The target was an antibiotic biosynthesis monooxygenase from Hyphomicrobiales, possibly a single domain of it, and the binder was a nanobody.

Target sequence: MPKFANVVTIEVAPGRRDQVVALLAAHKARLKSEPGTLQFEVLLPKDDDTKVLSFEMYRDAAAFEVHLNGASLAQLREETAGMVMKLHGVHCAVVD

Starting design: EVQLVESGGGLVQAGGFLRLSCELRGSTLSPFNMAWFRQAPGKEREFVAGMSWVPEYAEFVKGRFTISRDNAKSTVYLQMSSLKPEDTAIYFCARFRGYDFDPETGEPLYWGRGTQVTVSS

The predicted pose of the binder on its target:
């Protein structure tokens, strides 16, 4: 089964980046109980304080669907209400 | 067998309101990454509003329409107000995959059959 990656760009509302980062860090910690989620990294662009990125790696596309329907993502979506201006993910195949 | 089922269309006077519904059937997935498009006679289908992580709206909406969702009913709504004859179209619901939602360049996984909205002057 080919690995599935997702590269997410999150545009944060003014003054909310620290809160969004904290919520993403808590989400990452909860993902330890989601075995198909292989890696989840929260990234800060060095020259753009309006955005937060995540790099996400899943065992396969089915594991990504489990993540999409998971309780941790649902919680994150509720917690970040009003803090996110835009969110876009790019689904990627992994080159071996 | 995922299906998107639109309802709530009809005939309404200019300045009126309608609430469209789109129910996601045949799946246990939450109704996220869903959008409304419309197609007037002789025109191309165009984006109206989408619900990914946050609501997004086409410029011509100008605060007249509101998208929302009810996760328990697997349903996305389009509340339409201050309707104009130019809003007359078939309104289609669409679903996109995951975080790759892009209303300008993305391709939907599923389309509904559409619901007719007719606004008379």

Residues are numbered sequentially along each chain, not by an antibody scheme. All structures and effects on binding were computed, and none was measured.

In the starting model, the binder's CDR1 lay along the target's helices, with Leu29 against Asn69 and Phe32 against Leu68 and Arg77. In CDR2, Ser52 made a backbone hydrogen bond with target Arg77, while Trp53 nestled among Leu73, Leu76, Arg77, Val84 and Leu87 and hydrogen-bonded to Thr80. In CDR3, Arg97 met target His91, and Tyr99 reached between helix and sheet to Val8, Leu68, Leu73, Leu87 and Gly89. The framework's Arg69 sat near the like charge of target Arg77.

## Candidate 1: S30L and S52Y

S30L with S52Y seemed to hurt predicted binding. In the binder, Ser30 had grazed target Asn69, and Ser52 had made the backbone hydrogen bond with Arg77. The new complex could not be modelled reliably. Bulkier side chains may have crowded these polar spots, but neither change was tested alone.

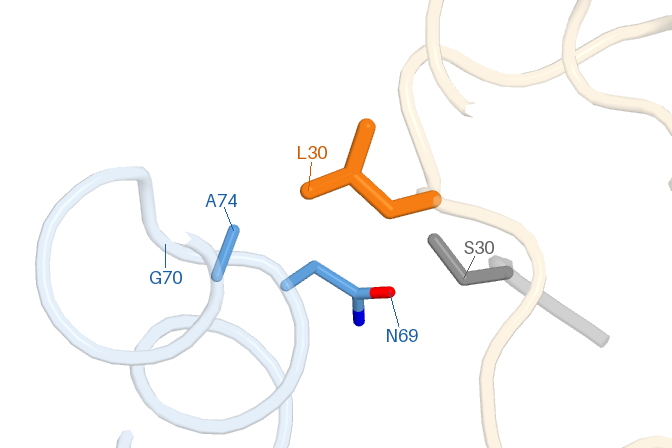
S30L near Asn69, Gly70 and Ala74, with the old side chain gray, the new one orange and target residues blue. Only one of the repeated predictions is pictured each time, with dashes for its possible hydrogen bonds; the text counts only contacts that most of the models share.

## Candidate 2: V54Q and Y99H

For the binder carrying V54Q and Y99H, predicted association was disfavored relative to the working design. Val54 had only brushed target Val84 and Met85, whereas Tyr99 had lain in a largely hydrophobic patch. A smaller, more polar histidine might fill that patch poorly, though the pose was uncertain and the paired changes could not be separated.

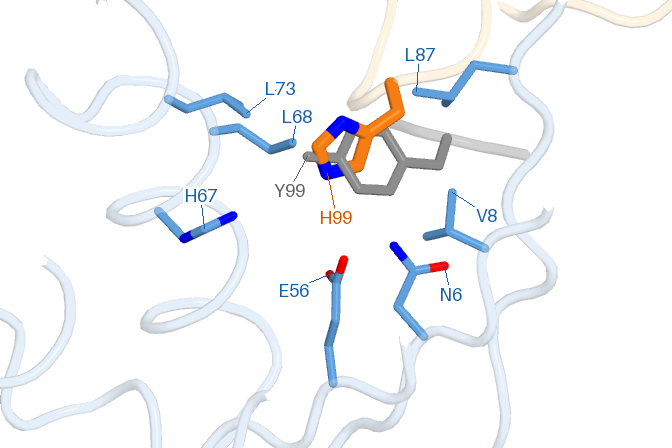
Y99H among target residues including Val8, Leu68, Leu73 and Leu87.

## Candidate 3: F32K and F101L

The bottom line on F32K with F101L was poorer predicted binding. Binder Phe32 had rested on target Leu68 and Arg77, and Phe101 had no lasting contact. No trustworthy pose emerged. Repulsion between the new lysine and Arg77 was plausible, although the CDR3 change could also have contributed.

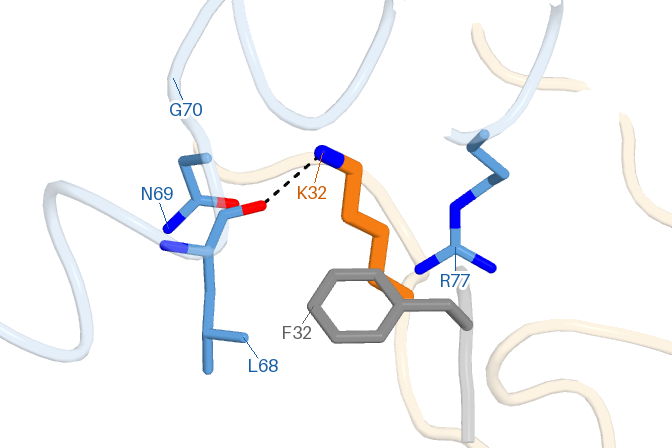
F32K near target Leu68, Asn69 and Arg77.

## Candidate 4: W53L

When W53L was introduced, the complex was predicted to be weaker, and its geometry became uncertain. The tryptophan had spanned the target pocket of Leu73, Leu76, Arg77, Val84 and Leu87 while hydrogen-bonding to Thr80. Leucine is hydrophobic too, but lacks the broad ring and its NH donor, so hydrophobicity alone was probably not enough here.

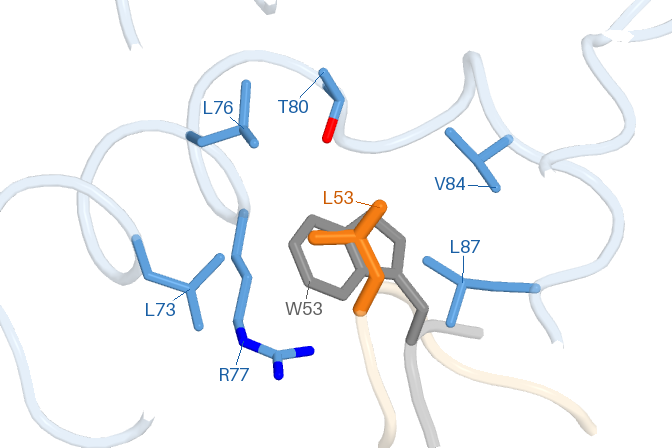
W53L amid target Leu73, Leu76, Arg77, Thr80, Val84 and Leu87.

## Candidate 5: F32E

Introducing F32E gave no real shift in predicted binding. The glutamate gave up the phenylalanine's contact with target Leu68, but stayed against Arg77 and formed a salt bridge with it. The new charge pair apparently just offset the lost hydrophobic packing. The starting sequence remained the working design.

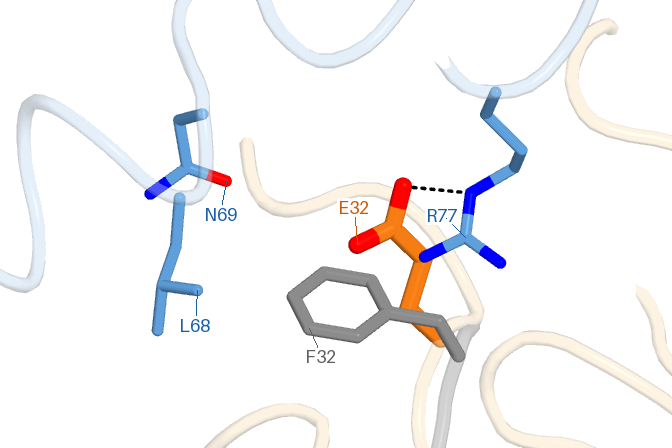
F32E beside target Leu68, Asn69 and Arg77.

## Candidate 6: P31N and R97F

P31N with R97F appeared to help binding in the model. Binder Pro31 had made no stable contact, but Asn31 lay against target Leu73 and hydrogen-bonded to Arg77. Arg97 had reached only His91, whereas Phe97 also met Phe4, Phe64, Glu65 and Leu68, a mostly nonpolar surface suited to an aromatic ring.

Binder Tyr99 also gained packing and a hydrogen bond with target Glu56, and framework Arg69 came against Arg77. Either change could have driven the gain, and both entered the working design.

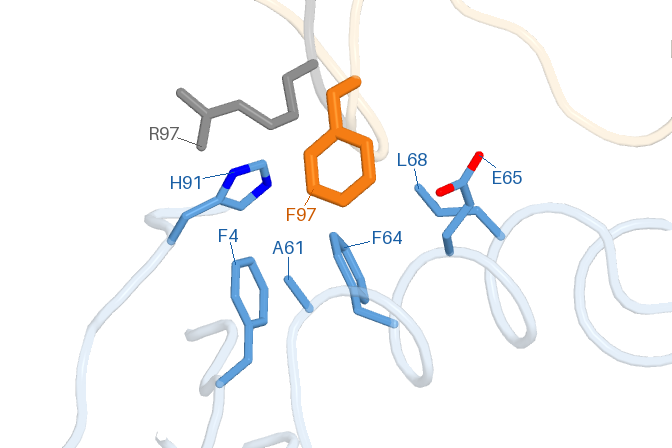
R97F with target Phe4, Phe64, Glu65, Leu68 and His91.

## Candidate 7: S30N

With S30N, predicted association was on par with the working design. Serine and asparagine each hydrogen-bonded to the backbone of target Asn69, suggesting that either small polar side chain could do the job. Ser30 was retained.

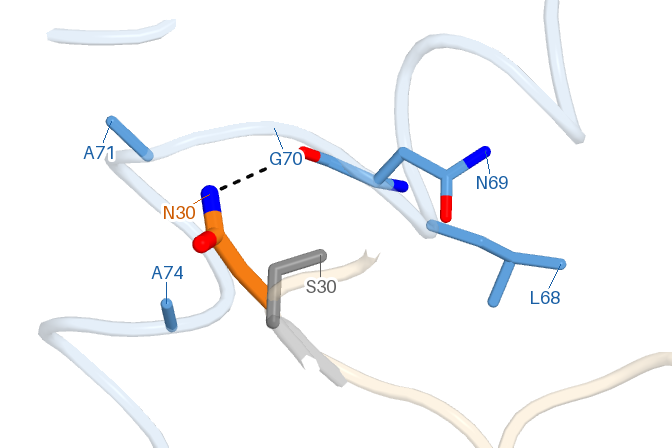
S30N near target Leu68, Asn69 and Gly70.

## Candidate 8: G98Q

G98Q came down to poorer predicted binding. Gly98, in CDR3, had skimmed target Phe64, Leu68 and His91. Glutamine packed against His91, and binder Tyr99 picked up Asn6, so the added contacts did not explain the decline. Glycine may have allowed a loop shape or close approach that a side chain hindered.

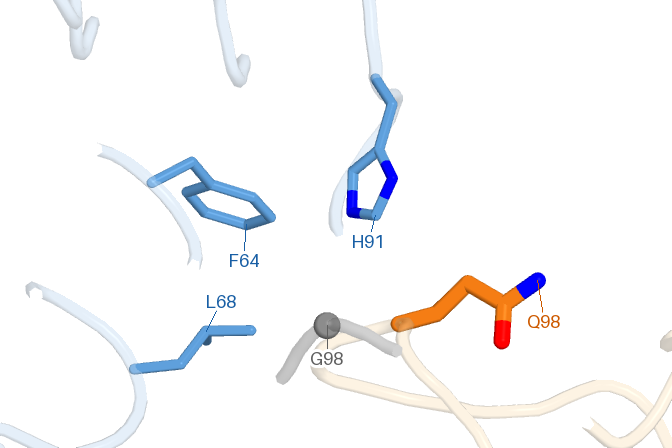
G98Q beside target Phe64, Leu68 and His91.

## Candidate 9: D102I

Once D102I was introduced, the modelled complex was much tighter. Neither aspartate nor isoleucine at this CDR3 position held a consistent contact with the target. Instead, binder Ser30 gained packing and a hydrogen bond with target Asn69, and Asn31 formed a backbone-to-backbone hydrogen bond with Leu68. Binder Tyr99 lost its packing on Val8 and Glu56, and Arg69 its packing on Arg77.

The effect looked indirect: replacing a charge with a branched hydrophobic side chain may have altered CDR3 and reseated the binder. Ile102 was carried forward.

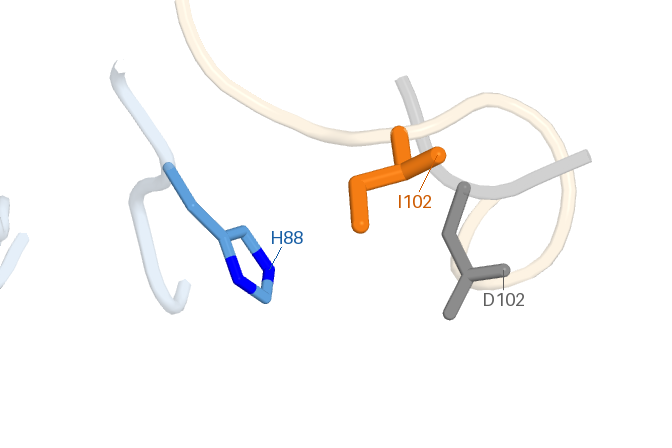
D102I with target His88.

## Candidate 10: W53F and I102D

Introducing W53F together with I102D brought a steep decline in predicted binding. Phe53 kept most of the tryptophan's pocket but lost target Val84 and the hydrogen bond to Thr80, while Asp102 just grazed His88. The hydrogen bonds from binder Ser30 to Asn69 and from Asn31 to Leu68 disappeared. Undoing D102I could have accounted for much of this, leaving the cost of the smaller ring unknown.

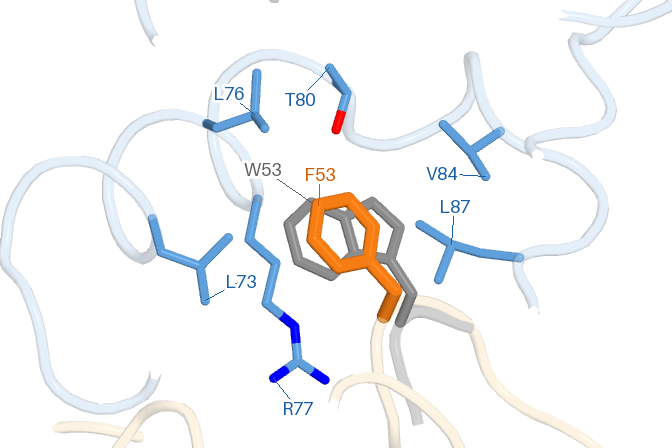
W53F amid target Leu73, Leu76, Arg77, Thr80, Val84 and Leu87.

## Candidate 11: D100G

D100G seemed to hurt predicted binding badly. In the working design, Asp100 lay against target Gly89 and hydrogen-bonded to His91, on the sheet. Glycine kept neither contact, and CDR1 lost the same hydrogen bonds to Asn69 and Leu68. The aspartate probably helped fix the position of the whole binder.

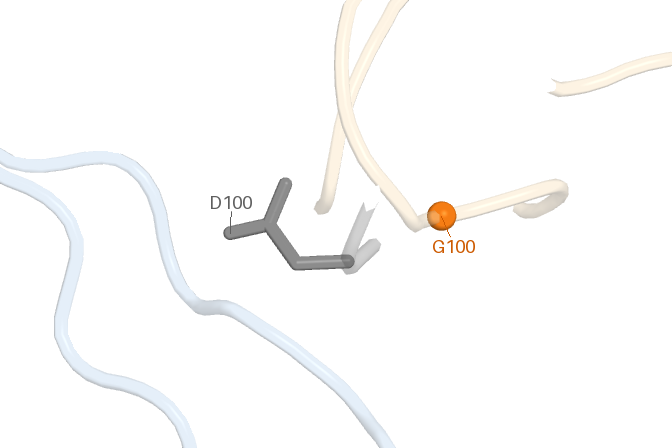
D100G, with the old binder laid onto the new pose and no target residue near enough to draw.

## Candidate 12: F97L and I102D

For the binder carrying F97L and I102D, computed association was strongly disfavored. Phe97 had covered target Ala61, Phe64, Glu65 and Leu68. Leucine kept Phe64 and Leu68 and touched His91, while Asp102 found no regular partner. The CDR1 hydrogen bonds to Asn69 and Leu68 were lost again. Leucine may have covered the helix less well, but the return of Asp102 obscured its effect.

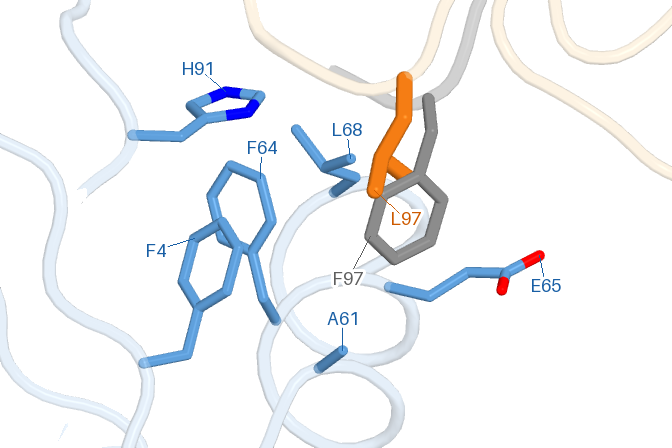
F97L near target Ala61, Phe64, Glu65, Leu68 and His91.

## Candidate 13: D100Q

The verdict on D100Q was far poorer predicted binding. Glutamine touched target His91 but lost the aspartate's hydrogen bond to it and the contact with Gly89. CDR1 also loosened from Asn69 and Leu68. Polarity alone seemed insufficient, and the aspartate's charge, its short reach or both probably mattered.

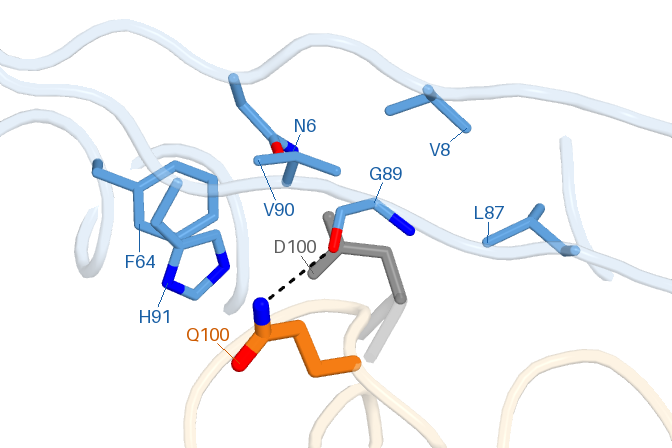
D100Q near target Asn6, Gly89 and His91.

## Candidate 14: F32A and F101G

When F32A and F101G were introduced, the predicted complex was much weaker. By this stage binder Phe32 rested on target Leu68 and Asn69, and Phe101 on His88. Neither small replacement maintained a contact, and new hydrogen bonds from binder Tyr99 to His67 and Asp100 to His88 did not compensate. Lost packing was a likely cause, although each ring's share was unresolved.

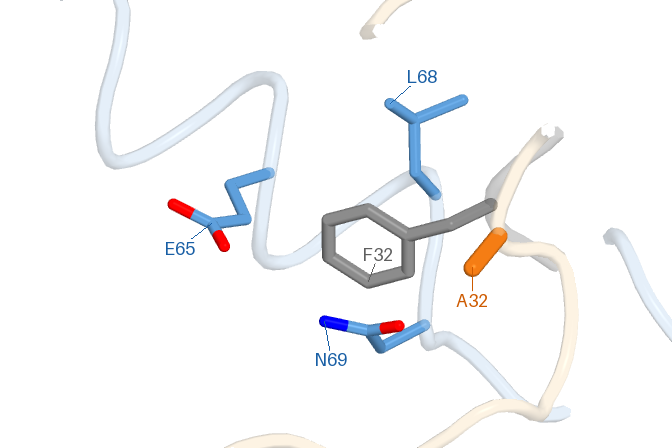
F32A beside target Glu65, Leu68 and Asn69.

## Candidate 15: F32Y and F101M

Introducing F32Y and F101M left predicted binding about where it was. Tyr32 kept the contact with target Leu68, added Glu65, and hydrogen-bonded to Glu65 and Asn69. Met101 stayed on His88 and made a backbone-to-backbone hydrogen bond with Leu87. Keeping bulk at both positions seemed sufficient, and the extra hydrogen bonds may only have replaced bonds to water. Both phenylalanines stayed in the working design.

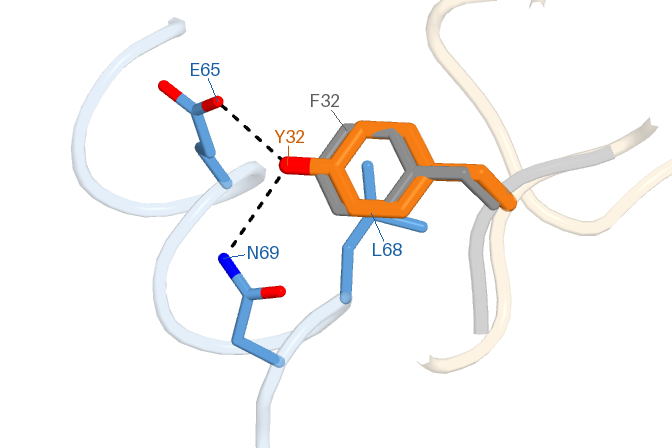
F32Y beside target Glu65, Leu68 and Asn69.

## Candidate 16: S30T and D100S

S30T with D100S appeared to do considerable harm to predicted binding. Thr30 only brushed target Leu68 and Asn69, without the serine's hydrogen bond. Ser100 made faint contact with His88 and Gly89 and lost the bond to His91. Binder Asn31 also lost its bonds to the backbone of Leu68 and Gly70. The result matched the other Asp100 replacements, so the threonine could not be judged separately.

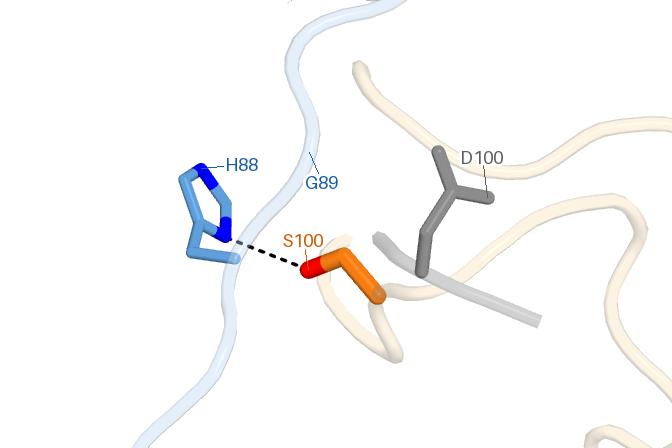
D100S near target His88 and Gly89, with the old binder laid onto the new pose.

## Candidate 17: Y99F

With Y99F, modelled association was heavily disfavored relative to the working design. Tyr99 had hydrogen-bonded to target Glu56 while lying against Phe64, Leu68, Leu73 and Leu87. Phenylalanine kept only Leu87 of these and shifted toward His88 and Gly89. Since only a hydroxyl had been removed, its bond to Glu56 probably held the ring between helix and sheet.

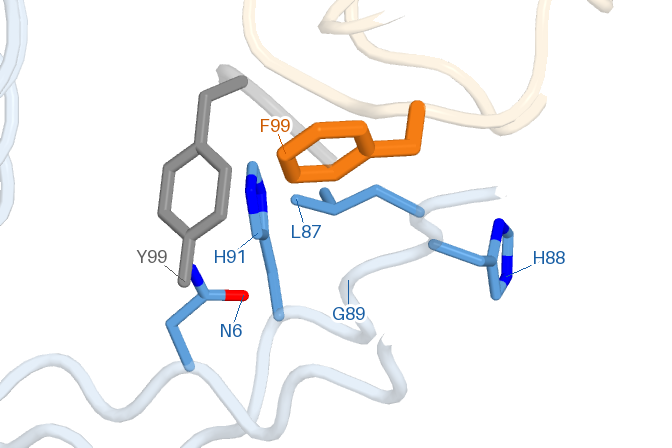
Y99F near target Leu87, His88 and Gly89, with the old binder laid onto the new pose.

## Candidate 18: N33S

The upshot of N33S was improved predicted binding. Neither residue at this CDR1 position made a persistent target contact, but the binder's own Glu56, in CDR2, now touched and hydrogen-bonded to target His88. The smaller side chain may have let neighboring loops settle differently, though the contacts did not show how. Ser33 joined the working design.

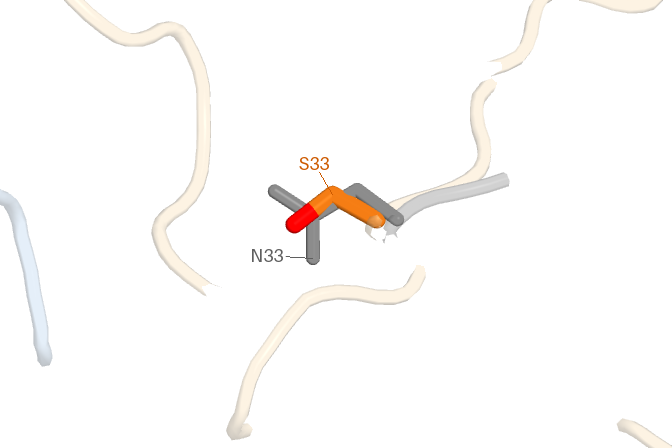
N33S, with no target residue close enough to be drawn.

## Candidate 19: S30N

When S30N was introduced on this background, the predicted strength of the complex was essentially no different. Asparagine reproduced the serine's packing and hydrogen bond with target Asn69, and binder Asp100 added packing against His91. The two residues again looked interchangeable, and Ser30 stayed.

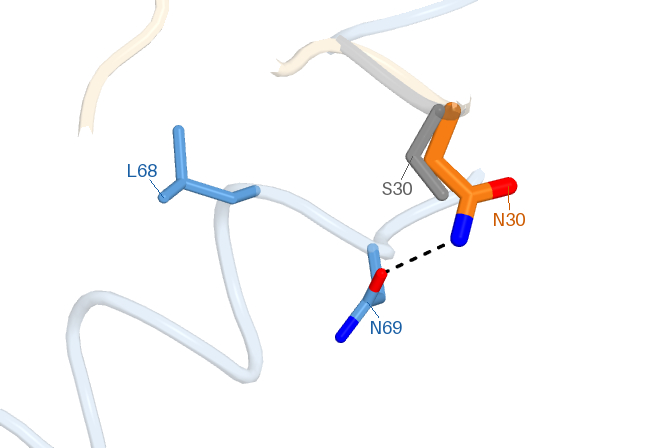
S30N beside target Leu68 and Asn69.

## The final design

The best design overall was candidate 18, carrying P31N, N33S, R97F and D102I. It was predicted to bind far better than the start, with a confidently modelled interface.

Final sequence: EVQLVESGGGLVQAGGFLRLSCELRGSTLSNFSMAWFRQAPGKEREFVAGMSWVPEYAEFVKGRFTISRDNAKSTVYLQMSSLKPEDTAIYFCARFFGYDFIPETGEPLYWGRGTQVTVSS

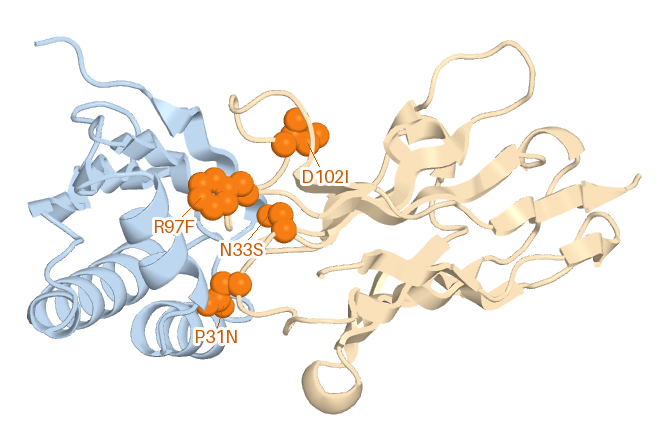
The whole final complex, with the target pale blue, the binder pale orange and side chains that differ from the start as orange spheres.

## What the target wants

The predictions favored aromatic side chains on the target's hydrophobic surfaces, paired with well-placed hydrogen bonds. Binder Trp53 filled the pocket around Leu73, Leu76, Val84 and Leu87 and bonded to Thr80. Tyr99 lay between helix and sheet with its hydroxyl on target Glu56. Phe97, never tested alone, covered the helix from Ala61 to Leu68.

Along the target's sheet, the models favored binder Asp100, bonded to Asn6 and His91, with binder Glu56 on His88 and Thr105 against His91. On the helical side, they accepted serine or asparagine at binder position 30 against Asn69, with Asn31 bonded to the backbone of Leu68. Positions 32 and 101 tolerated a paired swap to other bulky residues. Ser33 and Ile102 were favored without holding any direct contact, so positions next to the interface deserve attention too.

The predictions argued against leucine at binder position 53, loss of the Tyr99 hydroxyl, glutamine in place of Gly98, replacement of Asp100, aspartate at 102, and shrinking 32 and 101 together. An added hydrogen bond or salt bridge did not by itself guarantee better predicted binding.